Side chains at the interface between a minibinder and an SRPBCC protein

The binder covers a surface where a helical stretch of the target lies beside two loops and a few strand residues, mixing aromatic, aliphatic and charged side chains. The target is an SRPBCC domain-containing protein from Paracoccaceae, and the binder has 63 residues, with two helices and a short tail. All structures and binding effects here come from assessing modelled interfaces, not from measurement.

Target: MTRNGITRSVRVPLAPGAAFDLFADGFDRWWPKEHCFCGEAALDRVFIDLEAMTWGEVTRDGHTALWGSILAAQKPDRLELGWQMDPRVSPWIPDPIAARASIVDLRFMPEPEGTLVTLRHHGFDRHGEGAEIMASVIVGLDRWAEWLADFATLAAGQEGPQD

Starting binder: SEEEQSRENIALIKELLKELEEYSDELEEKAASGAMTEEEAAAALKAMQKKIRGLLKDLLRMD

Structure prediction before any mutation:
């Protein structure tokens, strides 16, 4: 029953390069803070680090927890992230084994008035035991729809400083 | 223990996700039969998803 993938898209009024940069460099500005291993109160920031090819979180006391590796970064077209978390425990924790990561694949497609940003989260079976739980949570709760809506709101630029 | 609590939490997560799946199937059936419009079924599913996200918030953290 549980699908091995979900696809969601948003349109943003930015050229593909700007959309890519806002997604990656601006990650801390749009990601909802409660969605982290350490909990919102302990969280300093989240990041997508294209130099280190990792993404994750940093706590206020300086500890880093990785959410996974960046599997591909081909600006402005493509960003591919490993979702490297262990669904066999609660709450979820970082998974030290990269081969078990599911894949979050971002495509930035130019359109006449901006960019169509398409996200596909797939490869849940790679998690092994617990893969069905991970897939049921991500697909069944449809959290990427909400998270991409937060990104699109930031991209619209309506409440921030002059951009 | 922490391990025992984790097993109990996983069981609860599975039960809630099973309930969501069963509800989703029920809504799909009602929409297909005409007992509910597709728009009504989608709205009902979204409301249940939101309820279950609230219940799972501290059990998953990275959902």

Each step makes one or two swaps in the parent sequence, meaning the best design so far.

The first step is Q49R/D63V. Gln49, on the binder's second helix, hydrogen-bonds to the backbone of target Gly140, and the terminal Asp63 pairs with target Arg143. Predicted binding rises sharply, and this becomes the parent sequence. Arg49 keeps the hydrogen bond and adds a salt bridge to target Asp142. Val63 nestles against the target's Trp83, Trp92, Val137 and Trp147, a greasy site that probably suits it better than a charged side chain. Either swap could carry the gain.

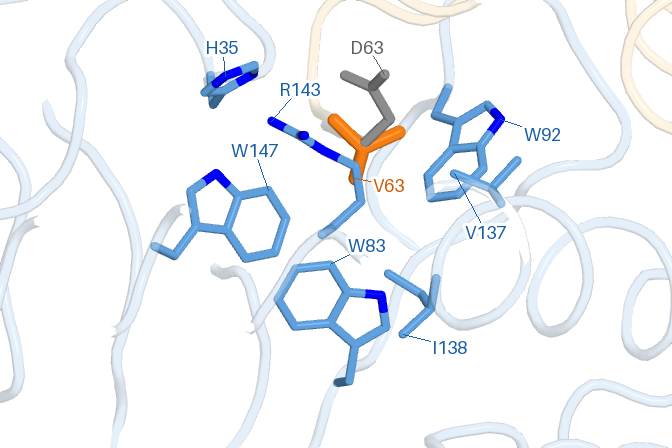
D63V, with the old side chain gray, the new one orange, and target residues including Trp83, Trp92, Val137 and Trp147 blue. The close-ups each come from a single predicted structure, whose polar contacts are dashed; the text goes by what most predictions agree on, which may be fewer bonds.

In K14H/L60F, the binder gives up a first-helix lysine resting on target Ile133 and a tail leucine touching target Trp92 and Val137. The change greatly decreases predicted affinity. His14 only grazes Ile133, and Phe60 keeps Val137 but loses Trp92. The rigid rings may fit less well than the flexible chains they replace.

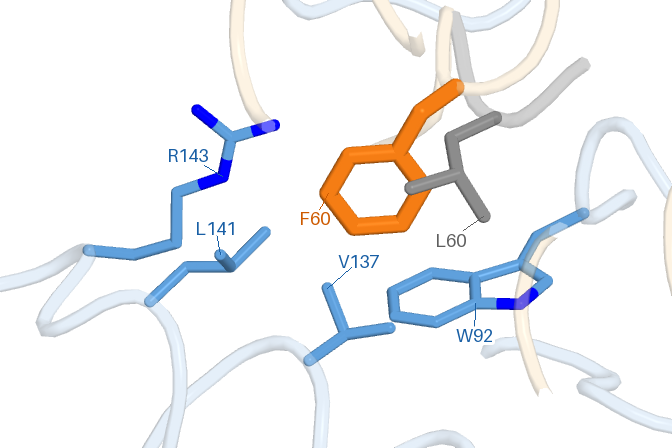
L60F near target Trp92 and Val137.

L17I alters a first-helix leucine lying against target Ser136 and Leu141. The computed result is a loss relative to the parent sequence. Ile17 trades Leu141 for target Val137, and binder Ile10 loses some of its loop contacts. Branching close to the backbone may be the wrong shape here.

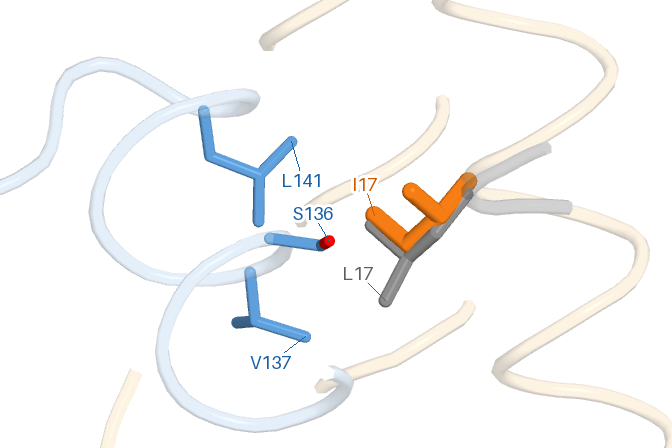
L17I beside target Ser136, Val137 and Leu141.

R49I/L60M replaces the binder arginine that engages target Gly140, Leu141 and Asp142, and the leucine on target Trp92 and Val137. The predicted binding outlook is strongly negative. Met60 keeps both partners, whereas Ile49 retains only Leu141. The missing hydrogen bond and salt bridge are the likelier cause.

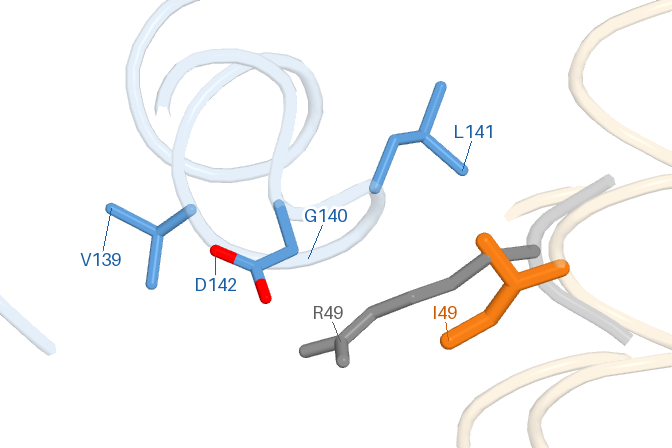
R49I near target Gly140, Leu141 and Asp142.

Next comes I10H/R61W. Binder Ile10 lies along target Arg88, Val89 and Ser90, while binder Arg61 touches target Pro91 and hydrogen-bonds to the Phe37 backbone. Relative to the parent sequence, the modelled interaction is much weaker. His10 gains a backbone hydrogen bond to target Pro87, but Trp61 abandons Phe37 for target His35, Met85 and Trp92. Binder Met62 loses Trp92, suggesting that the large ring crowds out its neighbor.

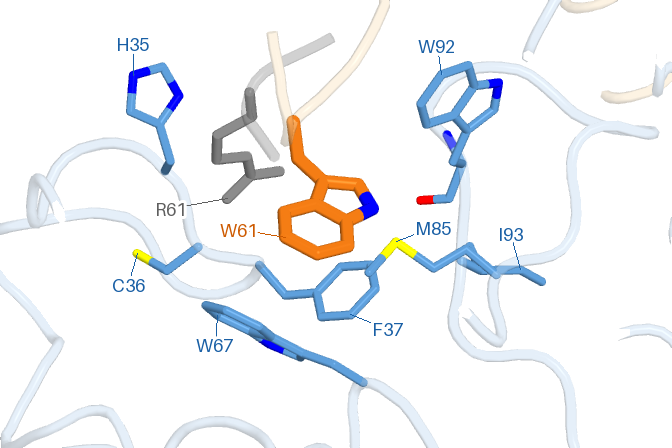
R61W among target His35, Phe37, Met85 and Trp92.

N9S/L60A shortens binder Asn9, which hydrogen-bonds to target Ser90, and binder Leu60, which sits on target Trp92 and Val137. Predicted binding drops steeply. Ser9 hardly reaches Ser90, and Ala60 has no lasting partner. Both side chains seem too short, though their effects cannot be separated.

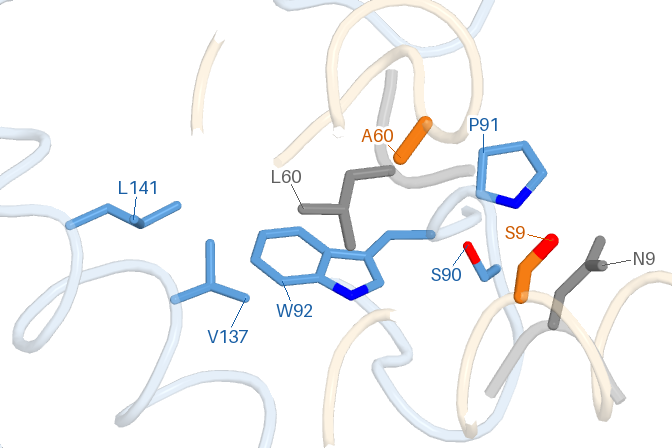
N9S/L60A near target Ser90, Trp92 and Val137.

I10T/L60I revisits the binder's contacts with target Arg88 through Ser90, and with Trp92 and Val137. The change leaves predicted affinity about the same, so the parent sequence stays. Thr10 merely brushes the loop, while Ile60 loses Val137 but stays on Trp92 and forms a backbone hydrogen bond with it. Both swaps may be mild, or they may offset each other.

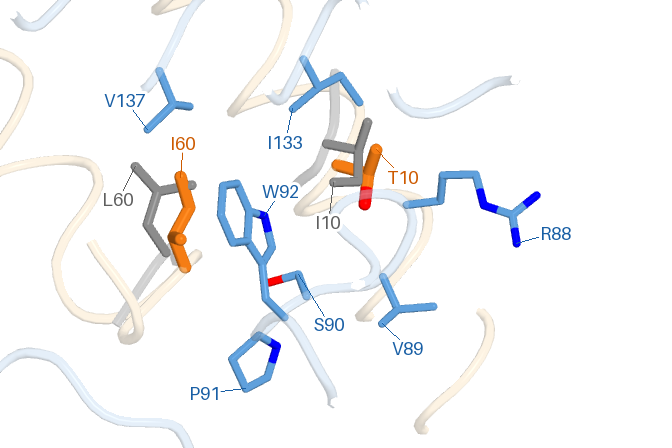
I10T/L60I with target Arg88, Val89, Ser90, Trp92 and Val137.

K14R/L17M changes two first-helix residues of the binder, the lysine on target Ile133 and the leucine on target Ser136 and Leu141. The computed result is a gain, and both swaps enter the parent sequence. Arg14 stays on Ile133, and Met17 spreads across target Ser136, Val137, Gly140 and Leu141. An unbranched, flexible chain plausibly follows this helix surface better, although arginine may share the credit.

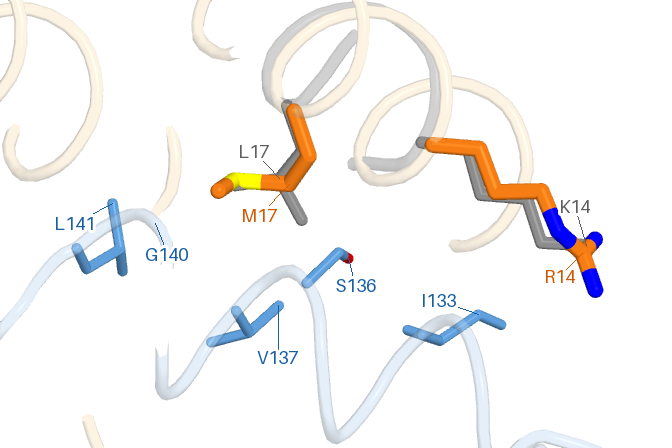
K14R/L17M against target Ile133, Ser136, Val137, Gly140 and Leu141.

M17F/L60D exchanges that methionine on the target helix, along with the binder leucine on target Trp92 and Val137. The predicted outlook for binding is negative. Phe17 keeps the same partners. Asp60 hydrogen-bonds to the Trp92 backbone and touches target Pro91, but leaves Val137. Placing a charge beside nonpolar groups may be costly, as may the stiffer ring.

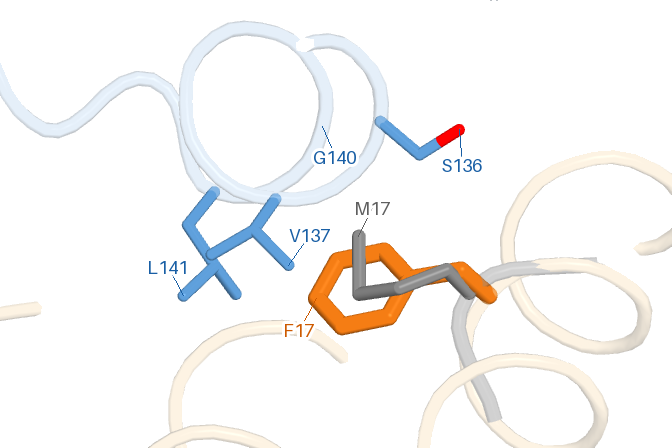
M17F against target Ser136, Val137, Gly140 and Leu141.

In N9L/E21S, the outgoing binder residues are Asn9, hydrogen-bonded to target Ser90, and Glu21, which just skims target Thr2. The pair makes the modelled interaction far weaker. Leu9 still touches Ser90 but its side chain cannot hydrogen-bond, and Ser21 makes no stable contact. The lost bond is a reasonable suspect, though serine could also destabilize the binder's helix.

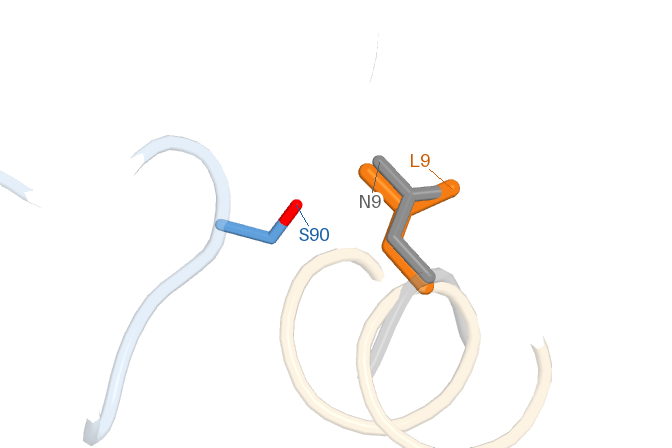
N9L beside target Ser90.

M17A/V63F replaces binder Met17, spanning the target helix from Ser136 to Leu141, and binder Val63, lodged among the target's tryptophans. Predicted binding falls a long way. Ala17 scarcely meets the helix. Phe63 keeps the tryptophans and reaches target Ile138, but loses Val137 and the backbone hydrogen bond to target Arg143. One site is probably underfilled, and the other may be overfilled.

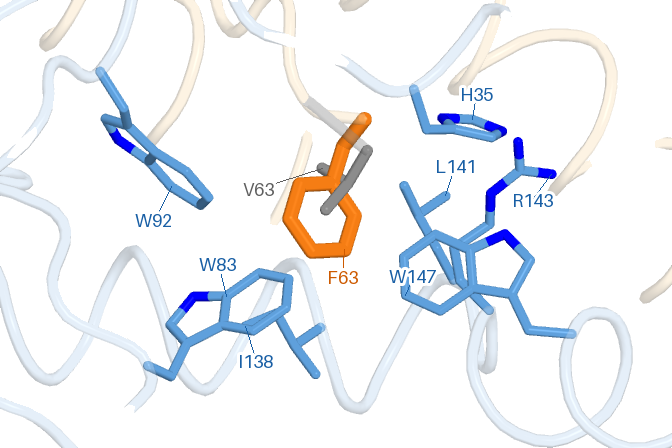
V63F among target Trp83, Trp92, Ile138, Arg143 and Trp147.

R49L removes only the binder arginine that bonds to target Gly140 and Asp142. This swap greatly reduces predicted affinity. Leu49 finds no consistent partner, and the binder shifts on the target. The arginine's polar contacts therefore appear to anchor the second helix, which also fits the earlier result with isoleucine.

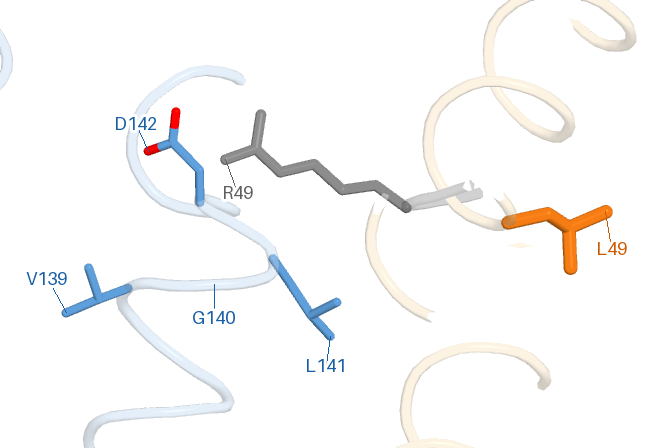
R49L near target Gly140 and Asp142.

L20N/R49K changes the same arginine, bonded to Gly140 and Asp142, together with first-helix Leu20, which rests on target Gly140. The computed result is a loss against the parent sequence. Lys49 preserves the hydrogen bond but makes no salt bridge, and Asn20 barely reaches the target. Positive charge alone may not replace arginine's reach and geometry, but the lost leucine could also matter.

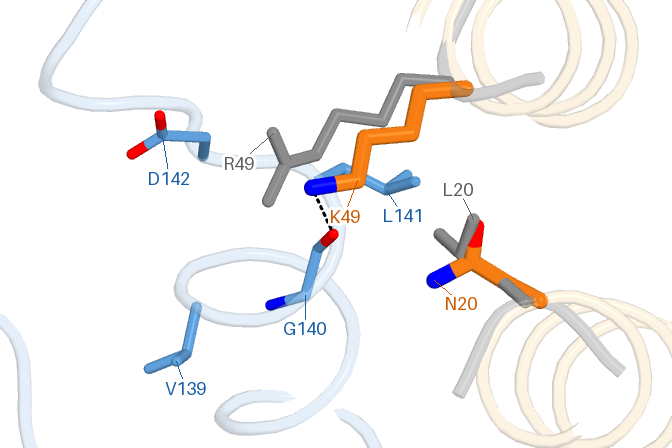
L20N/R49K near target Gly140, Leu141 and Asp142.

E21K/R53M involves binder Glu21, loosely near target Thr2, and second-helix Arg53, which bonds to the target's Leu141 backbone and Glu146 but sits close to the like charge of Arg143. The predicted binding outlook is neutral, and neither swap is kept. Lys21 has no regular contact, and Met53 lies against Leu141 and Arg143. Relief from repulsion may balance the lost polar bonds.

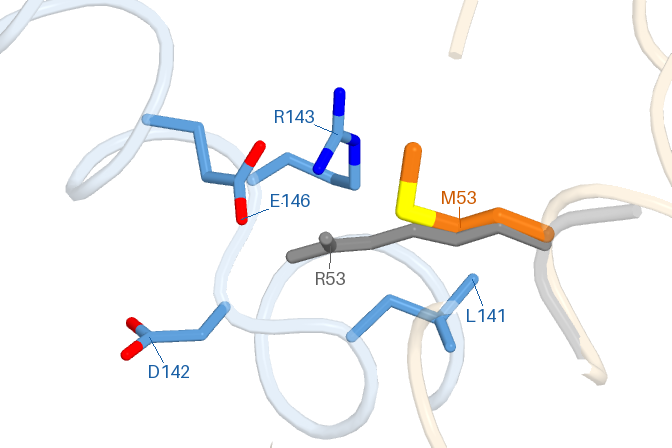
R53M beside target Leu141, Arg143 and Glu146.

L59A trims a leucine at the end of the binder's second helix, whose only contact is a hydrogen bond from its backbone to target Ser90. The modelled interaction becomes stronger, and Ala59 joins the parent sequence. That bond survives, while binder Val63 gains a backbone hydrogen bond to target His35 and packs against Arg143, leaving Trp83. Less bulk may let the tail settle, but the contacts do not clearly explain the gain.

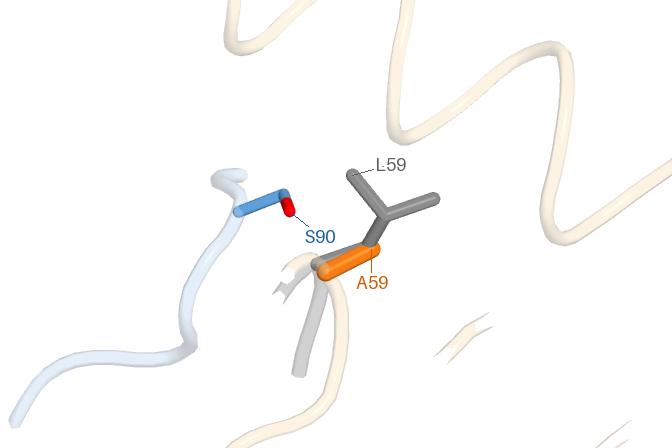
L59A beside target Ser90.

A59I/L60S alters the binder alanine bonded to target Ser90 and the neighboring leucine on target Trp92 and Val137. Predicted binding drops. Ile59 loses the hydrogen bond, and Ser60 only brushes target Pro91. A branched residue may disturb the end of the helix, while serine gives up the nonpolar packing.

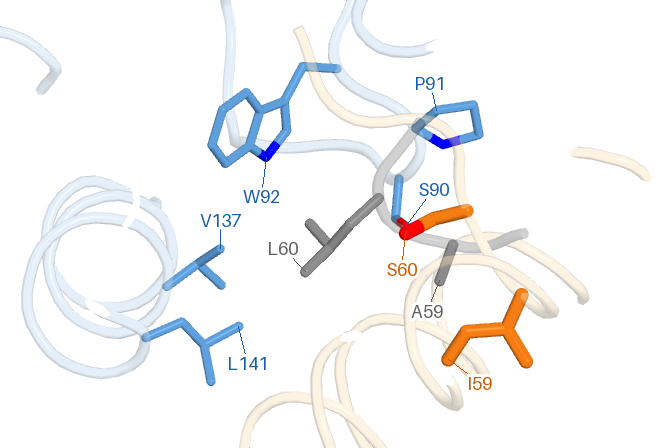
A59I/L60S near target Ser90, Pro91, Trp92 and Val137.

The best design overall carries K14R/L17M/Q49R/L59A/D63V and is predicted to bind far better than the starting binder. Its interface is modelled with confidence and includes a salt bridge from binder Arg14 to target Glu132.

Final binder: SEEEQSRENIALIRELMKELEEYSDELEEKAASGAMTEEEAAAALKAMRKKIRGLLKDALRMV

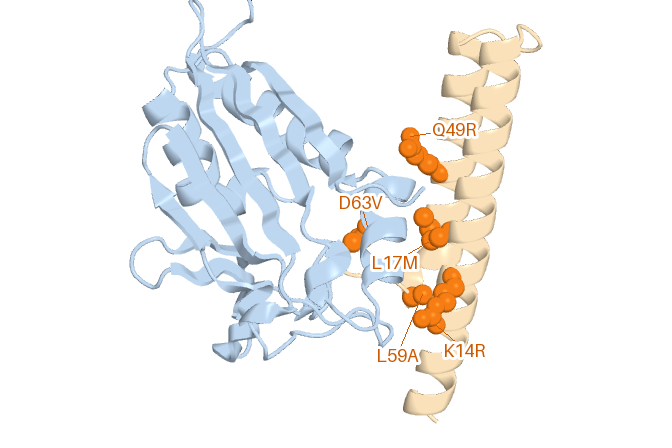
The whole final complex, with the target pale blue, the binder pale orange and the side chains that differ from the start as orange spheres.

The predictions favor a binder that combines a nonpolar tail with a few well-placed polar bonds. The clearest preference is arginine at binder position 49, reaching target Gly140 and Asp142; aliphatic replacements should be avoided. Along the target helix, the favored pair is arginine at binder position 14 and methionine at 17, where isoleucine does worse than leucine. Beside target Ser90, the predictions favor alanine at binder position 59 and, less directly, the hydrogen-bonding Asn9.

In the binder's tail, the models favor a medium aliphatic residue at 60 against target Trp92, Arg61 bonded to the Phe37 backbone, and a compact valine at 63. Binder Met62 sits among the target's aromatic residues but is never varied. Designs with aromatic rings at 60, 61 or 63, or with small or acidic residues at 60, all fare worse, although each also carries a second swap. Binder positions 10 and 53 appear to allow some variation.